Scientist: The target is a bacterial protein containing HipA N-terminal subdomain 1, and the binder is a nanobody.

Target sequence: MKQAGIFVNDVFCGILTEDEEGFHFAYDKSYLERKDAAPVSPTMPLTQRQYDKEMMFPVFDGLIPEGWLLDIASSSWKINPRDRMSLLMACCKDCIGNISVKPMSHE

Starting nanobody: EVQLVESGGGVVQPGGSLRLSCVASRIIVRKNMMAWYRQTPGNQRDWLATIDVYADTNYADSVKGRFTVSRDNAKNTVYLQMNSLRPEDTALYYCRDVIDDYWGQGTLVTVSS

This is the structural model for those sequences.
Amino acid sequence: MKQAGIFVNDVFCGILTEDEEGFHFAYDKSYLERKDAAPVSPTMPLTQRQYDKEMMFPVFDGLIPEGWLLDIASSSWKINPRDRMSLLMACCKDCIGNISVKPMSHE
Amino acid sequence: EVQLVESGGGVVQPGGSLRLSCVASRIIVRKNMMAWYRQTPGNQRDWLATIDVYADTNYADSVKGRFTVSRDNAKNTVYLQMNSLRPEDTALYYCRDVIDDYWGQGTLVTVSS
Repeated sequence: MKQAGIFVNDVFCGILTEDEEGFHFAYDKSYLERKDAAPVSPTMPLTQRQYDKEMMFPVFDGLIPEGWLLDIASSSWKINPRDRMSLLMACCKDCIGNISVKPMSHE
Repeated sequence: EVQLVESGGGVVQPGGSLRLSCVASRIIVRKNMMAWYRQTPGNQRDWLATIDVYADTNYADSVKGRFTVSRDNAKNTVYLQMNSLRPEDTALYYCRDVIDDYWGQGTLVTVSS
């Protein structure tokens, strides 16, 4: 099981989890109460707190570098390119745009 | 079982400072994302600050520049340094182990003239 904290504009937004059943995203309850809260994606509105998919959510998968940049990143960190969760956590601590991904546990 | 014990709350005048402590047992604070929240009566807990496993920090806009989260790995303790306190900072302050979703019982901060 792998988990990452998702931050939107440096505000703690929610938790992304990978387990045997797939990928799960849950908004933090405090985030849902913010008057300035924006959904992490138009397909994941604030009207629903939890989302579940068999594959990585497109909004997070799109943060991972592609092509030549992915090859450099995966070989530098020795991460399987199919392991989208580990790539996301390694590549996206200070990602482009307004979404940041931070690991929640060291081991 | 995980225990988080907050302390350091009290009564302080506006503009004053307090340092809150959160002593953890049965988890290692440097290996977990730790957070501070606060709660006023009739409201849900509001996120204030987070310190991640690399000691990188994030803050809510309402406290940025006034509050600083830190940790002492040797004492297994997380701190919240609160400066330039305002009456609106009056609340019950909670420490949270985010990954395991454990919370302390809270420490009360009252800012009044």

What is the site like?

Colleague: Numbering each chain sequentially, without an antibody scheme, the site covers target strand residues such as F7, F12 and K102, a helix bearing S30 and E33, and loops holding D10, D28, K93 and M104 to E107. All three binder CDRs and some framework touch it. The structures and outcomes here are computed, not measured in an assay.

Scientist: Our starting nanobody is the reference until a mutant beats it. Do Y to V at position 54 and Y to W at position 59 bind the target more firmly?

Colleague: No, less firmly, by prediction. In CDR2, Y54 lies against target K93, P103 and H106, while Y59 grazes target D10. The mutant has no reliable pose. Losing the broad Y54 ring may matter, but the edits can't be separated.

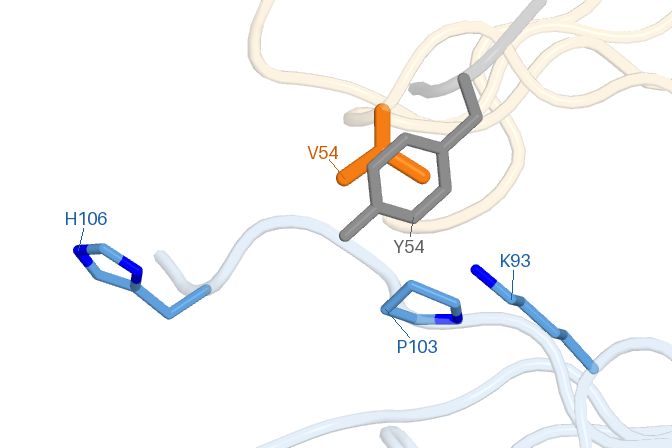
Y to V at position 54 near target K93, P103 and H106, with the old side chain gray, the new one orange and target residues blue. These views use one predicted model apiece and draw its polar contacts as dashes; the text counts only contacts that most of the models share.

Scientist: Any binding benefit from D to N at position 52?

Colleague: None, it's a predicted liability. D52 only brushes target K102 and P103, and the mutant's placement is uncertain. Removing a negative charge near lysine might hurt, but such faint contacts don't explain the loss.

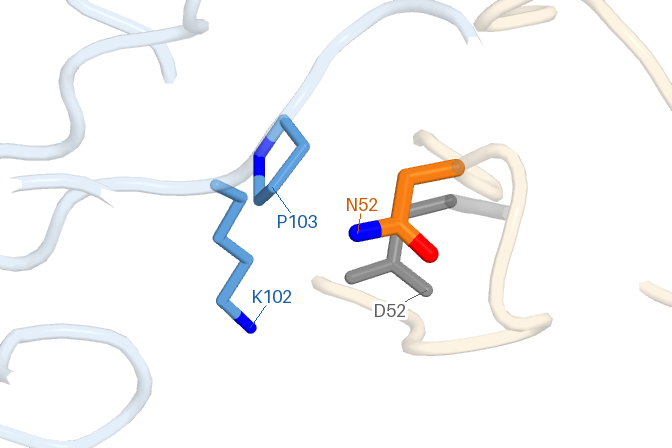
D to N at position 52 near target K102 and P103.

Scientist: With N to Y at position 32, Y to E at position 54 and N to W at position 58, does the binder hold on differently?

Colleague: Yes, its predicted hold is far weaker, with no dependable pose. N32 in CDR1 hardly meets target M104, but N58 in CDR2 rests on target F7 and hydrogen-bonds to K102 and the D10 backbone. Tryptophan probably can't reproduce those bonds, and the Y54 ring goes too.

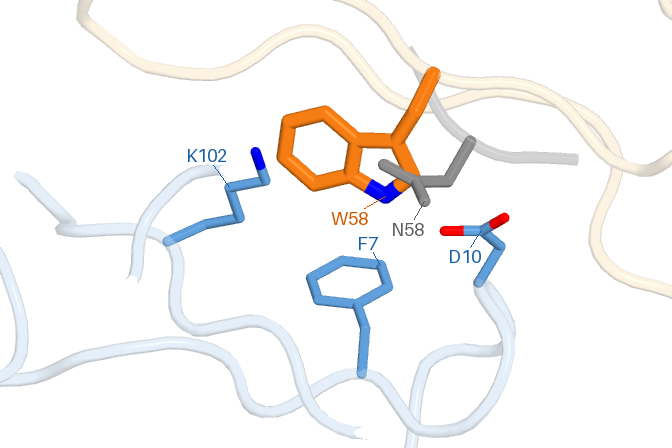
N to W at position 58 near target F7, D10 and K102.

Scientist: Tell me whether D to T at position 52 with Y to L at position 54 gains or loses affinity.

Colleague: It loses predicted affinity and has no clear pose. Leucine is hydrophobic but may lack the flat face that suits target P103 and H106. Position 52 also loses its charge, so blame is uncertain.

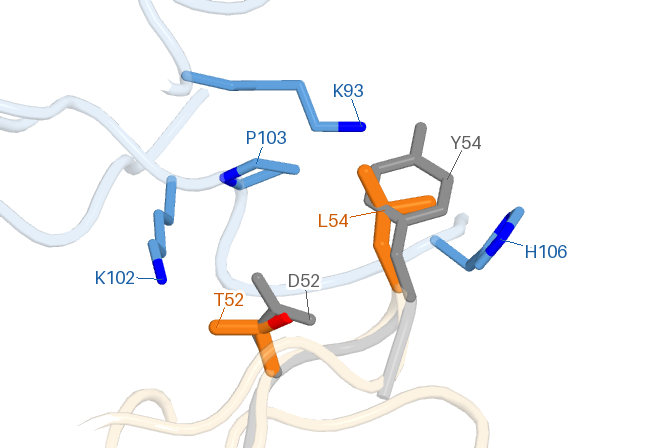
D to T at position 52 and Y to L at position 54, overlaid on the reference pose near target K93, K102, P103 and H106.

Scientist: I'm curious whether Y to F at position 54 leaves the target more firmly bound.

Colleague: No, about as firmly in the prediction. Phenylalanine keeps target K93 and P103 but lets go of H106. The hydroxyl seems dispensable here, though the reference keeps tyrosine.

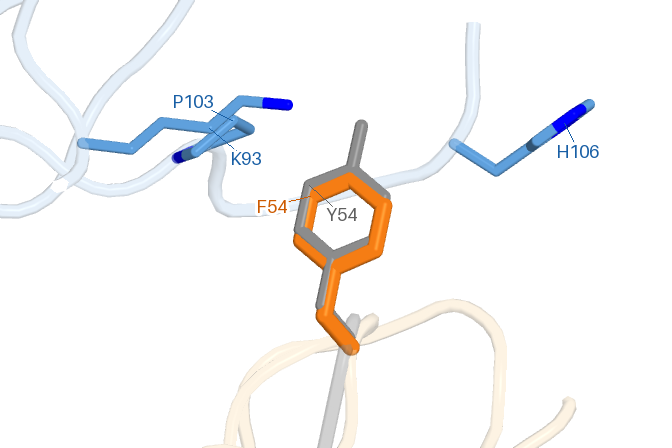
Y to F at position 54 near target K93, P103 and H106.

Scientist: Any benefit from I to Y at position 99?

Colleague: Yes, a large predicted benefit. This CDR3 residue moves from target Q3 and M104 to M104 and S105, and binder N32 gains a hydrogen bond to S105. The edit seems to settle both loops against that stretch. This becomes the reference.

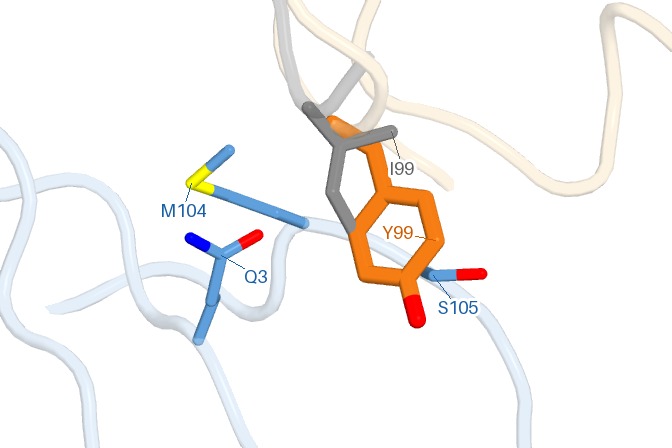
I to Y at position 99 near target Q3, M104 and S105.

Scientist: Does the hold change with T to E at position 50, D to K at position 52 and V to R at position 53?

Colleague: Yes, the modelled hold weakens greatly, leaving no trustworthy pose. In the reference, these CDR2 residues meet target F7, K102 and the S105–H106 pair, respectively. Long charged side chains may crowd those contacts, and K52 could repel target K102.

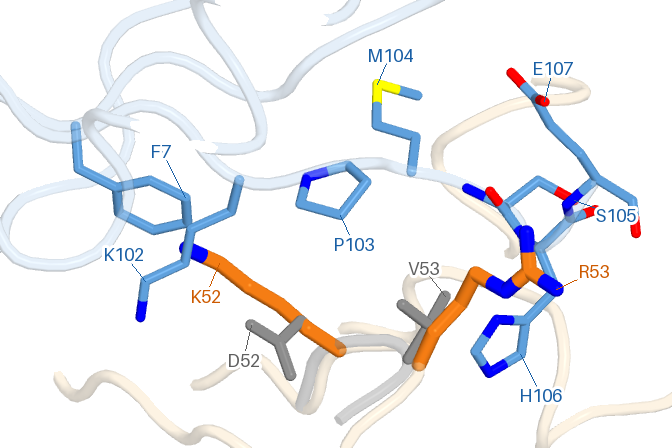
V to R at position 53 and D to K at position 52, overlaid on the reference pose near target F7 and K102 to E107.

Scientist: Is affinity gained or lost with V to R at position 53, Y to F at position 54 and N to S at position 58?

Colleague: Much is lost, by prediction, and the pose is unresolved. F54 was tolerated earlier, so suspicion falls on replacing compact V53, whose backbone bonds to target H106, or shortening N58, which bridges target D10 and K102.

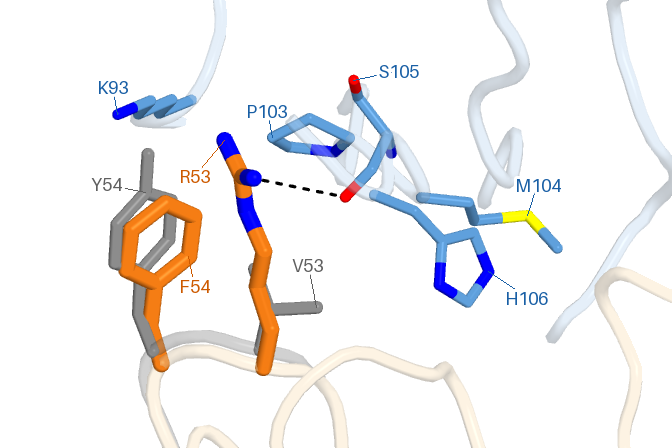
V to R at position 53 and Y to F at position 54 near target K93 and P103 to H106.

Scientist: Does T to G at position 57 bind more firmly?

Colleague: No, predicted binding is about equal. T57 in CDR2 only skims target K102, glycine makes no lasting contact, and binder Y54 regains target K93. This side chain seems to contribute little. The reference stays.

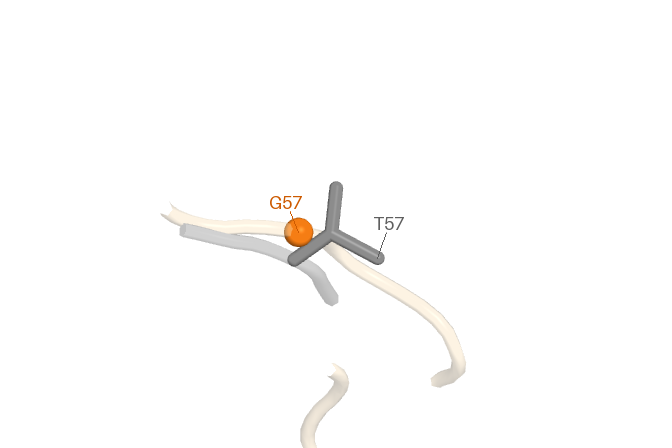
T to G at position 57, with no target residue near enough to draw.

Scientist: Any benefit from V to E at position 53, Y to Q at position 54 and T to V at position 57?

Colleague: None, a predicted liability. E53 hydrogen-bonds to target S105 but leaves H106, and neither Q54 nor V57 keeps a contact. Binder K31 and N32 lose their bonds to that stretch. Y99 gains bonds to the target backbone at G5 and K102, apparently not enough to compensate.

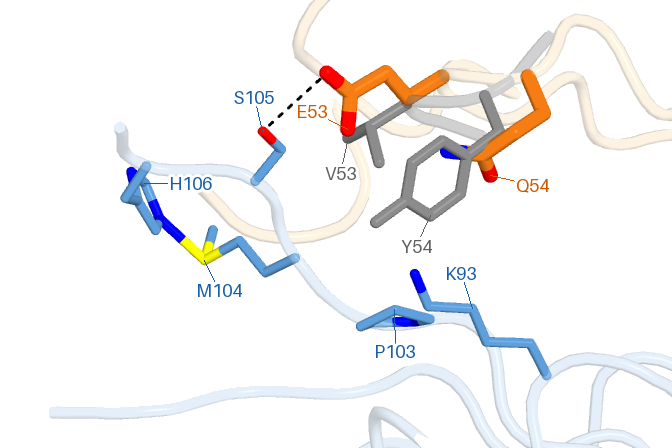
V to E at position 53 and Y to Q at position 54 near target K93 and P103 to H106.

Scientist: If we swap in Y to L at position 54 and R to L at position 96, is the hold different?

Colleague: Yes, far weaker in the prediction, with no settled pose. R96 in CDR3 forms a salt bridge with target D28, which leucine cannot do. The ring against target P103 and H106 also goes, so either edit could be responsible.

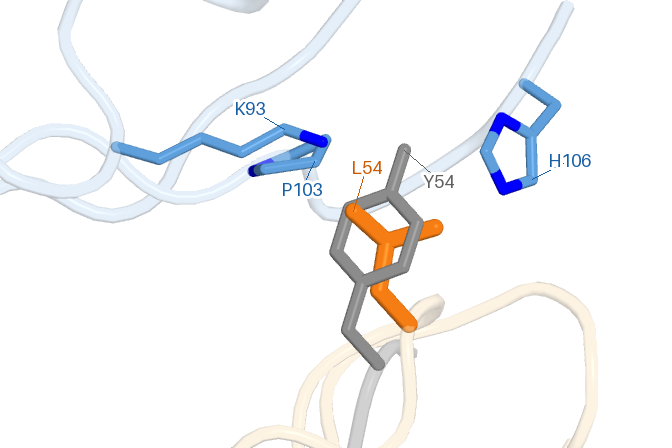
Y to L at position 54 near target K93, P103 and H106.

Scientist: Do K to D at position 31, N to S at position 58 and V to L at position 98 gain or lose affinity?

Colleague: They lose predicted affinity. In CDR1, D31 keeps target H106, but it and N32 no longer bond to S105. S58 retains target F7 and K102 but misses the D10 backbone. L98 in CDR3 covers target F12 and M104 as valine did, so the missing hydrogen bonds are the likelier cause.

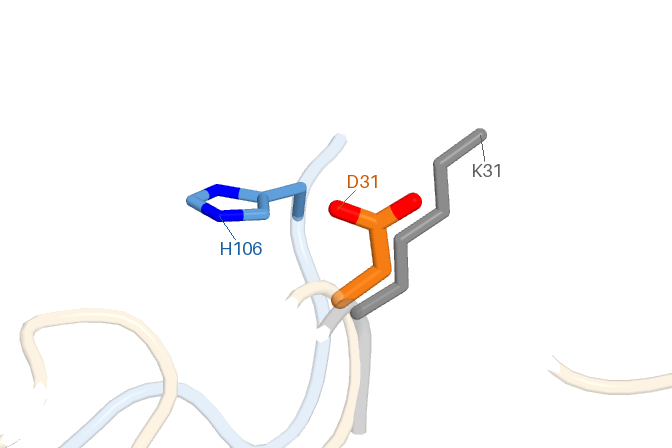
K to D at position 31 near target H106.

Scientist: Does D to F at position 52 leave the target more firmly bound?

Colleague: No, much less firmly, by prediction, and the placement is unreliable. D52 sits against target K102 in this reference, and a bulky ring may simply not fit there.

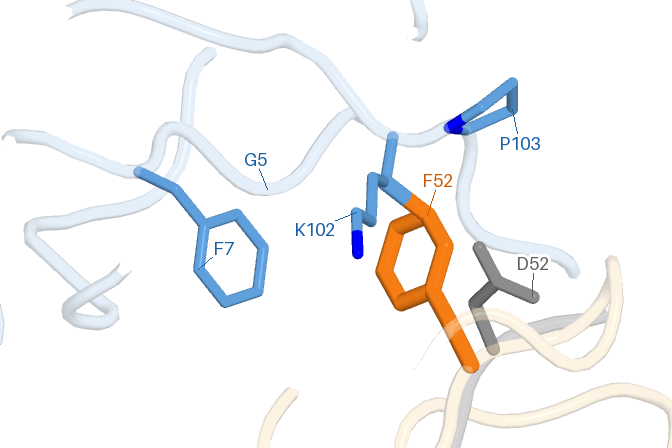
D to F at position 52 near target G5, F7, K102 and P103.

Scientist: Any benefit from V to L at position 98 with Y to T at position 99?

Colleague: Yes, a predicted benefit. L98 keeps target F12 but leaves M104, while T99 touches M104 and hydrogen-bonds to its backbone. Binder M33 gains target K102, although K31 and N32 lose their S105 bonds and Y54 leaves H106. A small polar side chain may suit that exposed backbone, but neither edit is isolated. Both enter the reference.

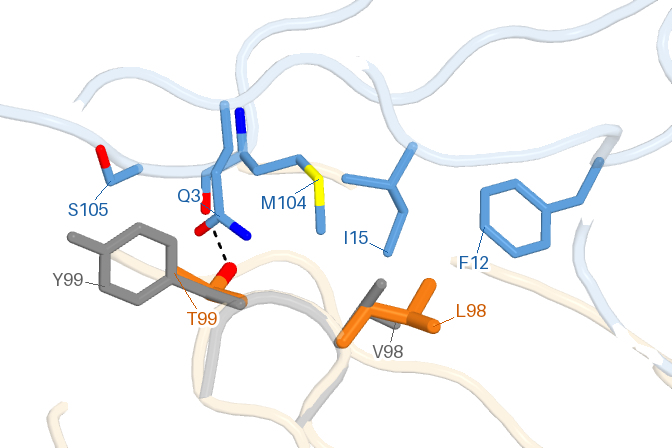
V to L at position 98 and Y to T at position 99 near target Q3, F12, I15, M104 and S105.

Scientist: Does it hold differently with V to F at position 53, L to I at position 98 and T to E at position 99?

Colleague: Yes, the expected hold drops sharply. I98 adds target I15 and M104, but F53 loses S105, and E99 loses the M104 backbone bond, perhaps because a carboxylate cannot donate hydrogen bonds. Binder K31 also leaves target H106, and M33 loses its M104 backbone bond.

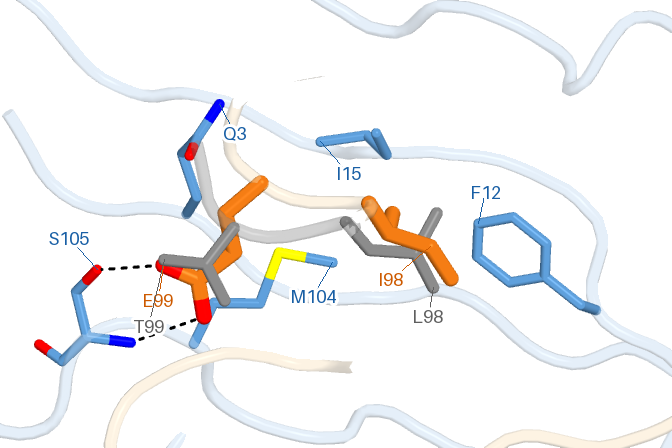
L to I at position 98 and T to E at position 99 near target Q3, F12, I15, M104 and S105.

Scientist: Tell me whether T to R at position 50 with Y to N at position 54 gains or loses affinity.

Colleague: It loses predicted affinity. R50 keeps target F7 and reaches the D10 backbone but puts positive charge beside K102. N54 gives up target P103 and only grazes K93 and H106. Binder D52 gains a salt bridge to K102, yet Y37 loses target D28, which binder D101 now approaches. Repulsion and lost packing may both count.

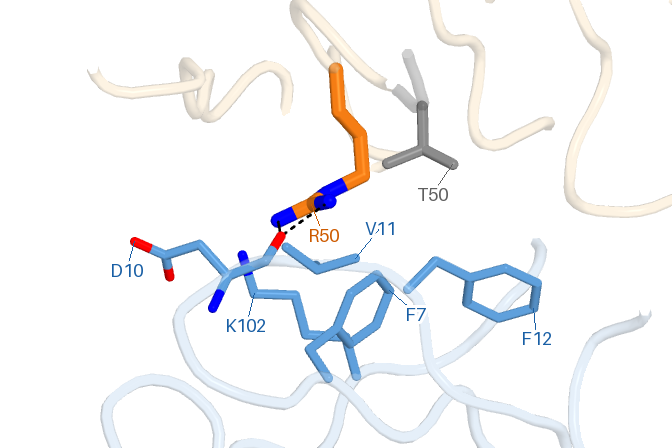
T to R at position 50 near target F7, D10, V11, F12 and K102.

Scientist: I'm curious whether N to H at position 32, D to G at position 52 and T to N at position 99 bind more firmly.

Colleague: Yes, more firmly in the prediction. N99 keeps the target M104 bond and adds one from its own backbone to Q3. H32 still only brushes M104, and G52 gives up a faint K102 contact. Binder R30 gains a backbone bond to target H106, while K31 and M33 each lose a backbone bond. No single edit can take the credit, and all three join the reference.

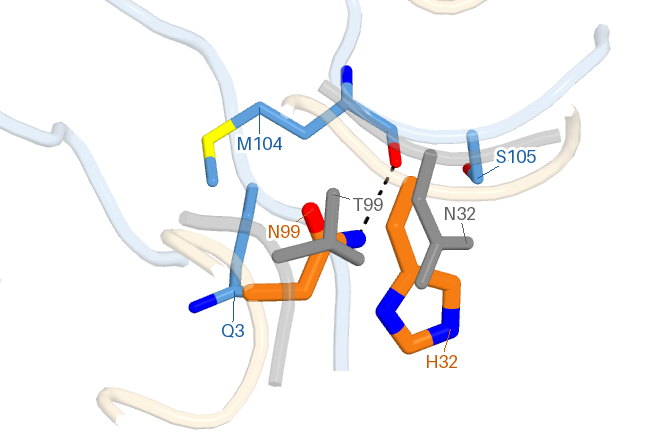
T to N at position 99 and N to H at position 32 near target Q3, M104 and S105.

Scientist: Any benefit from V to N at position 53 with N to D at position 58?

Colleague: None, it's a large predicted liability. V53 nestles against target M104 to H106, whereas N53 hardly makes contact, and binder R30 and K31 lose H106. D58 gains a salt bridge with target K102 but drops the D10 backbone bond, plausibly for lack of an amide donor.

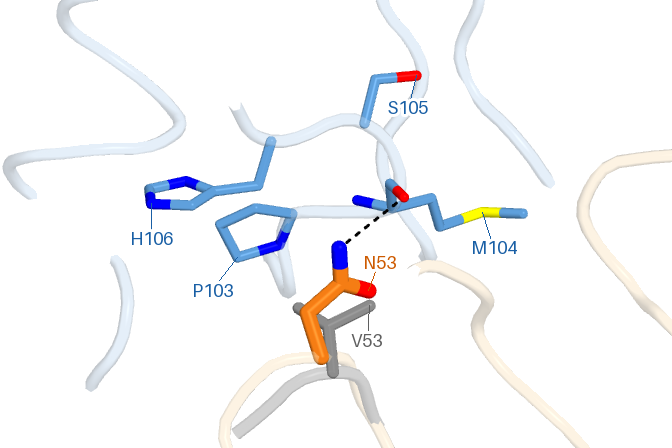
V to N at position 53 near target P103 to H106.

Scientist: Does the hold change with Y to E at position 54 and N to T at position 58?

Colleague: Yes, it is modelled as far weaker. E54 trades target H106 and a bond to the E107 backbone for a salt bridge with K93. T58 touches target D10 but loses F7 and both hydrogen bonds. Binder K64 also pairs with D10, yet the new charge pairs apparently can't replace what is lost.

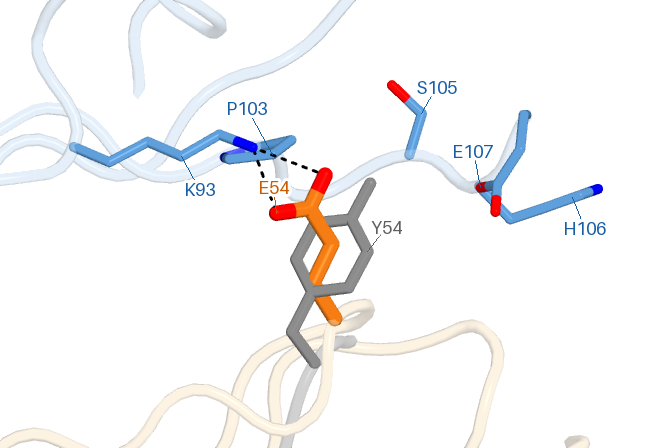
Y to E at position 54 near target K93, P103 and S105 to E107.

Scientist: Which design comes out best overall?

Colleague: The current reference, with a confidently modelled interface and much stronger predicted binding than the start. It carries N to H at position 32, D to G at position 52, V to L at position 98 and I to N at position 99.

Final nanobody: EVQLVESGGGVVQPGGSLRLSCVASRIIVRKHMMAWYRQTPGNQRDWLATIGVYADTNYADSVKGRFTVSRDNAKNTVYLQMNSLRPEDTALYYCRDLNDDYWGQGTLVTVSS

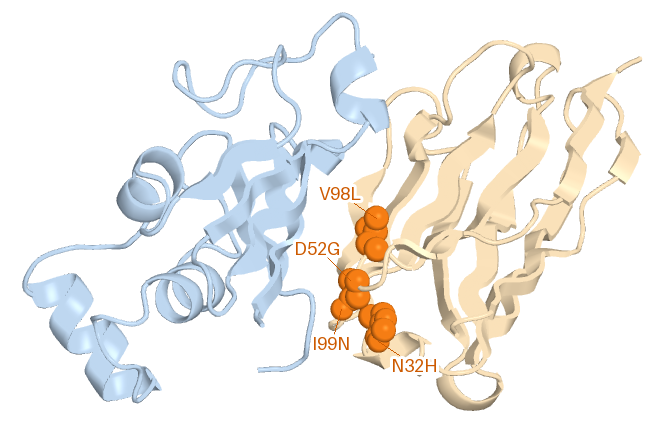
The final complex, with the target pale blue, the binder pale orange and the side chains that differ from the start as orange spheres.

Scientist: So what does this target want from a binder?

Colleague: The predictions favor hydrophobic cover on its strands: binder M33 and T50 on F7, and W47 and L98 on F12. Along target M104 to E107, they favor compact V53, an aromatic at 54, and a neutral polar group at 99, where tyrosine, threonine and asparagine each feature in a gain. They also favor keeping N58, whose amide bridges target D10 and K102, and R96, which joins Y37 at target D28. Position 57 appears to need no side chain.

They disfavor bulk at 52, where glycine is tolerated in combination but asparagine alone is not, and probably positive charge near target K102, an acid at 99, or trading packing and hydrogen bonds for salt bridges. Much of this is inferred from combined edits, and whether any of these designs really binds is unknown.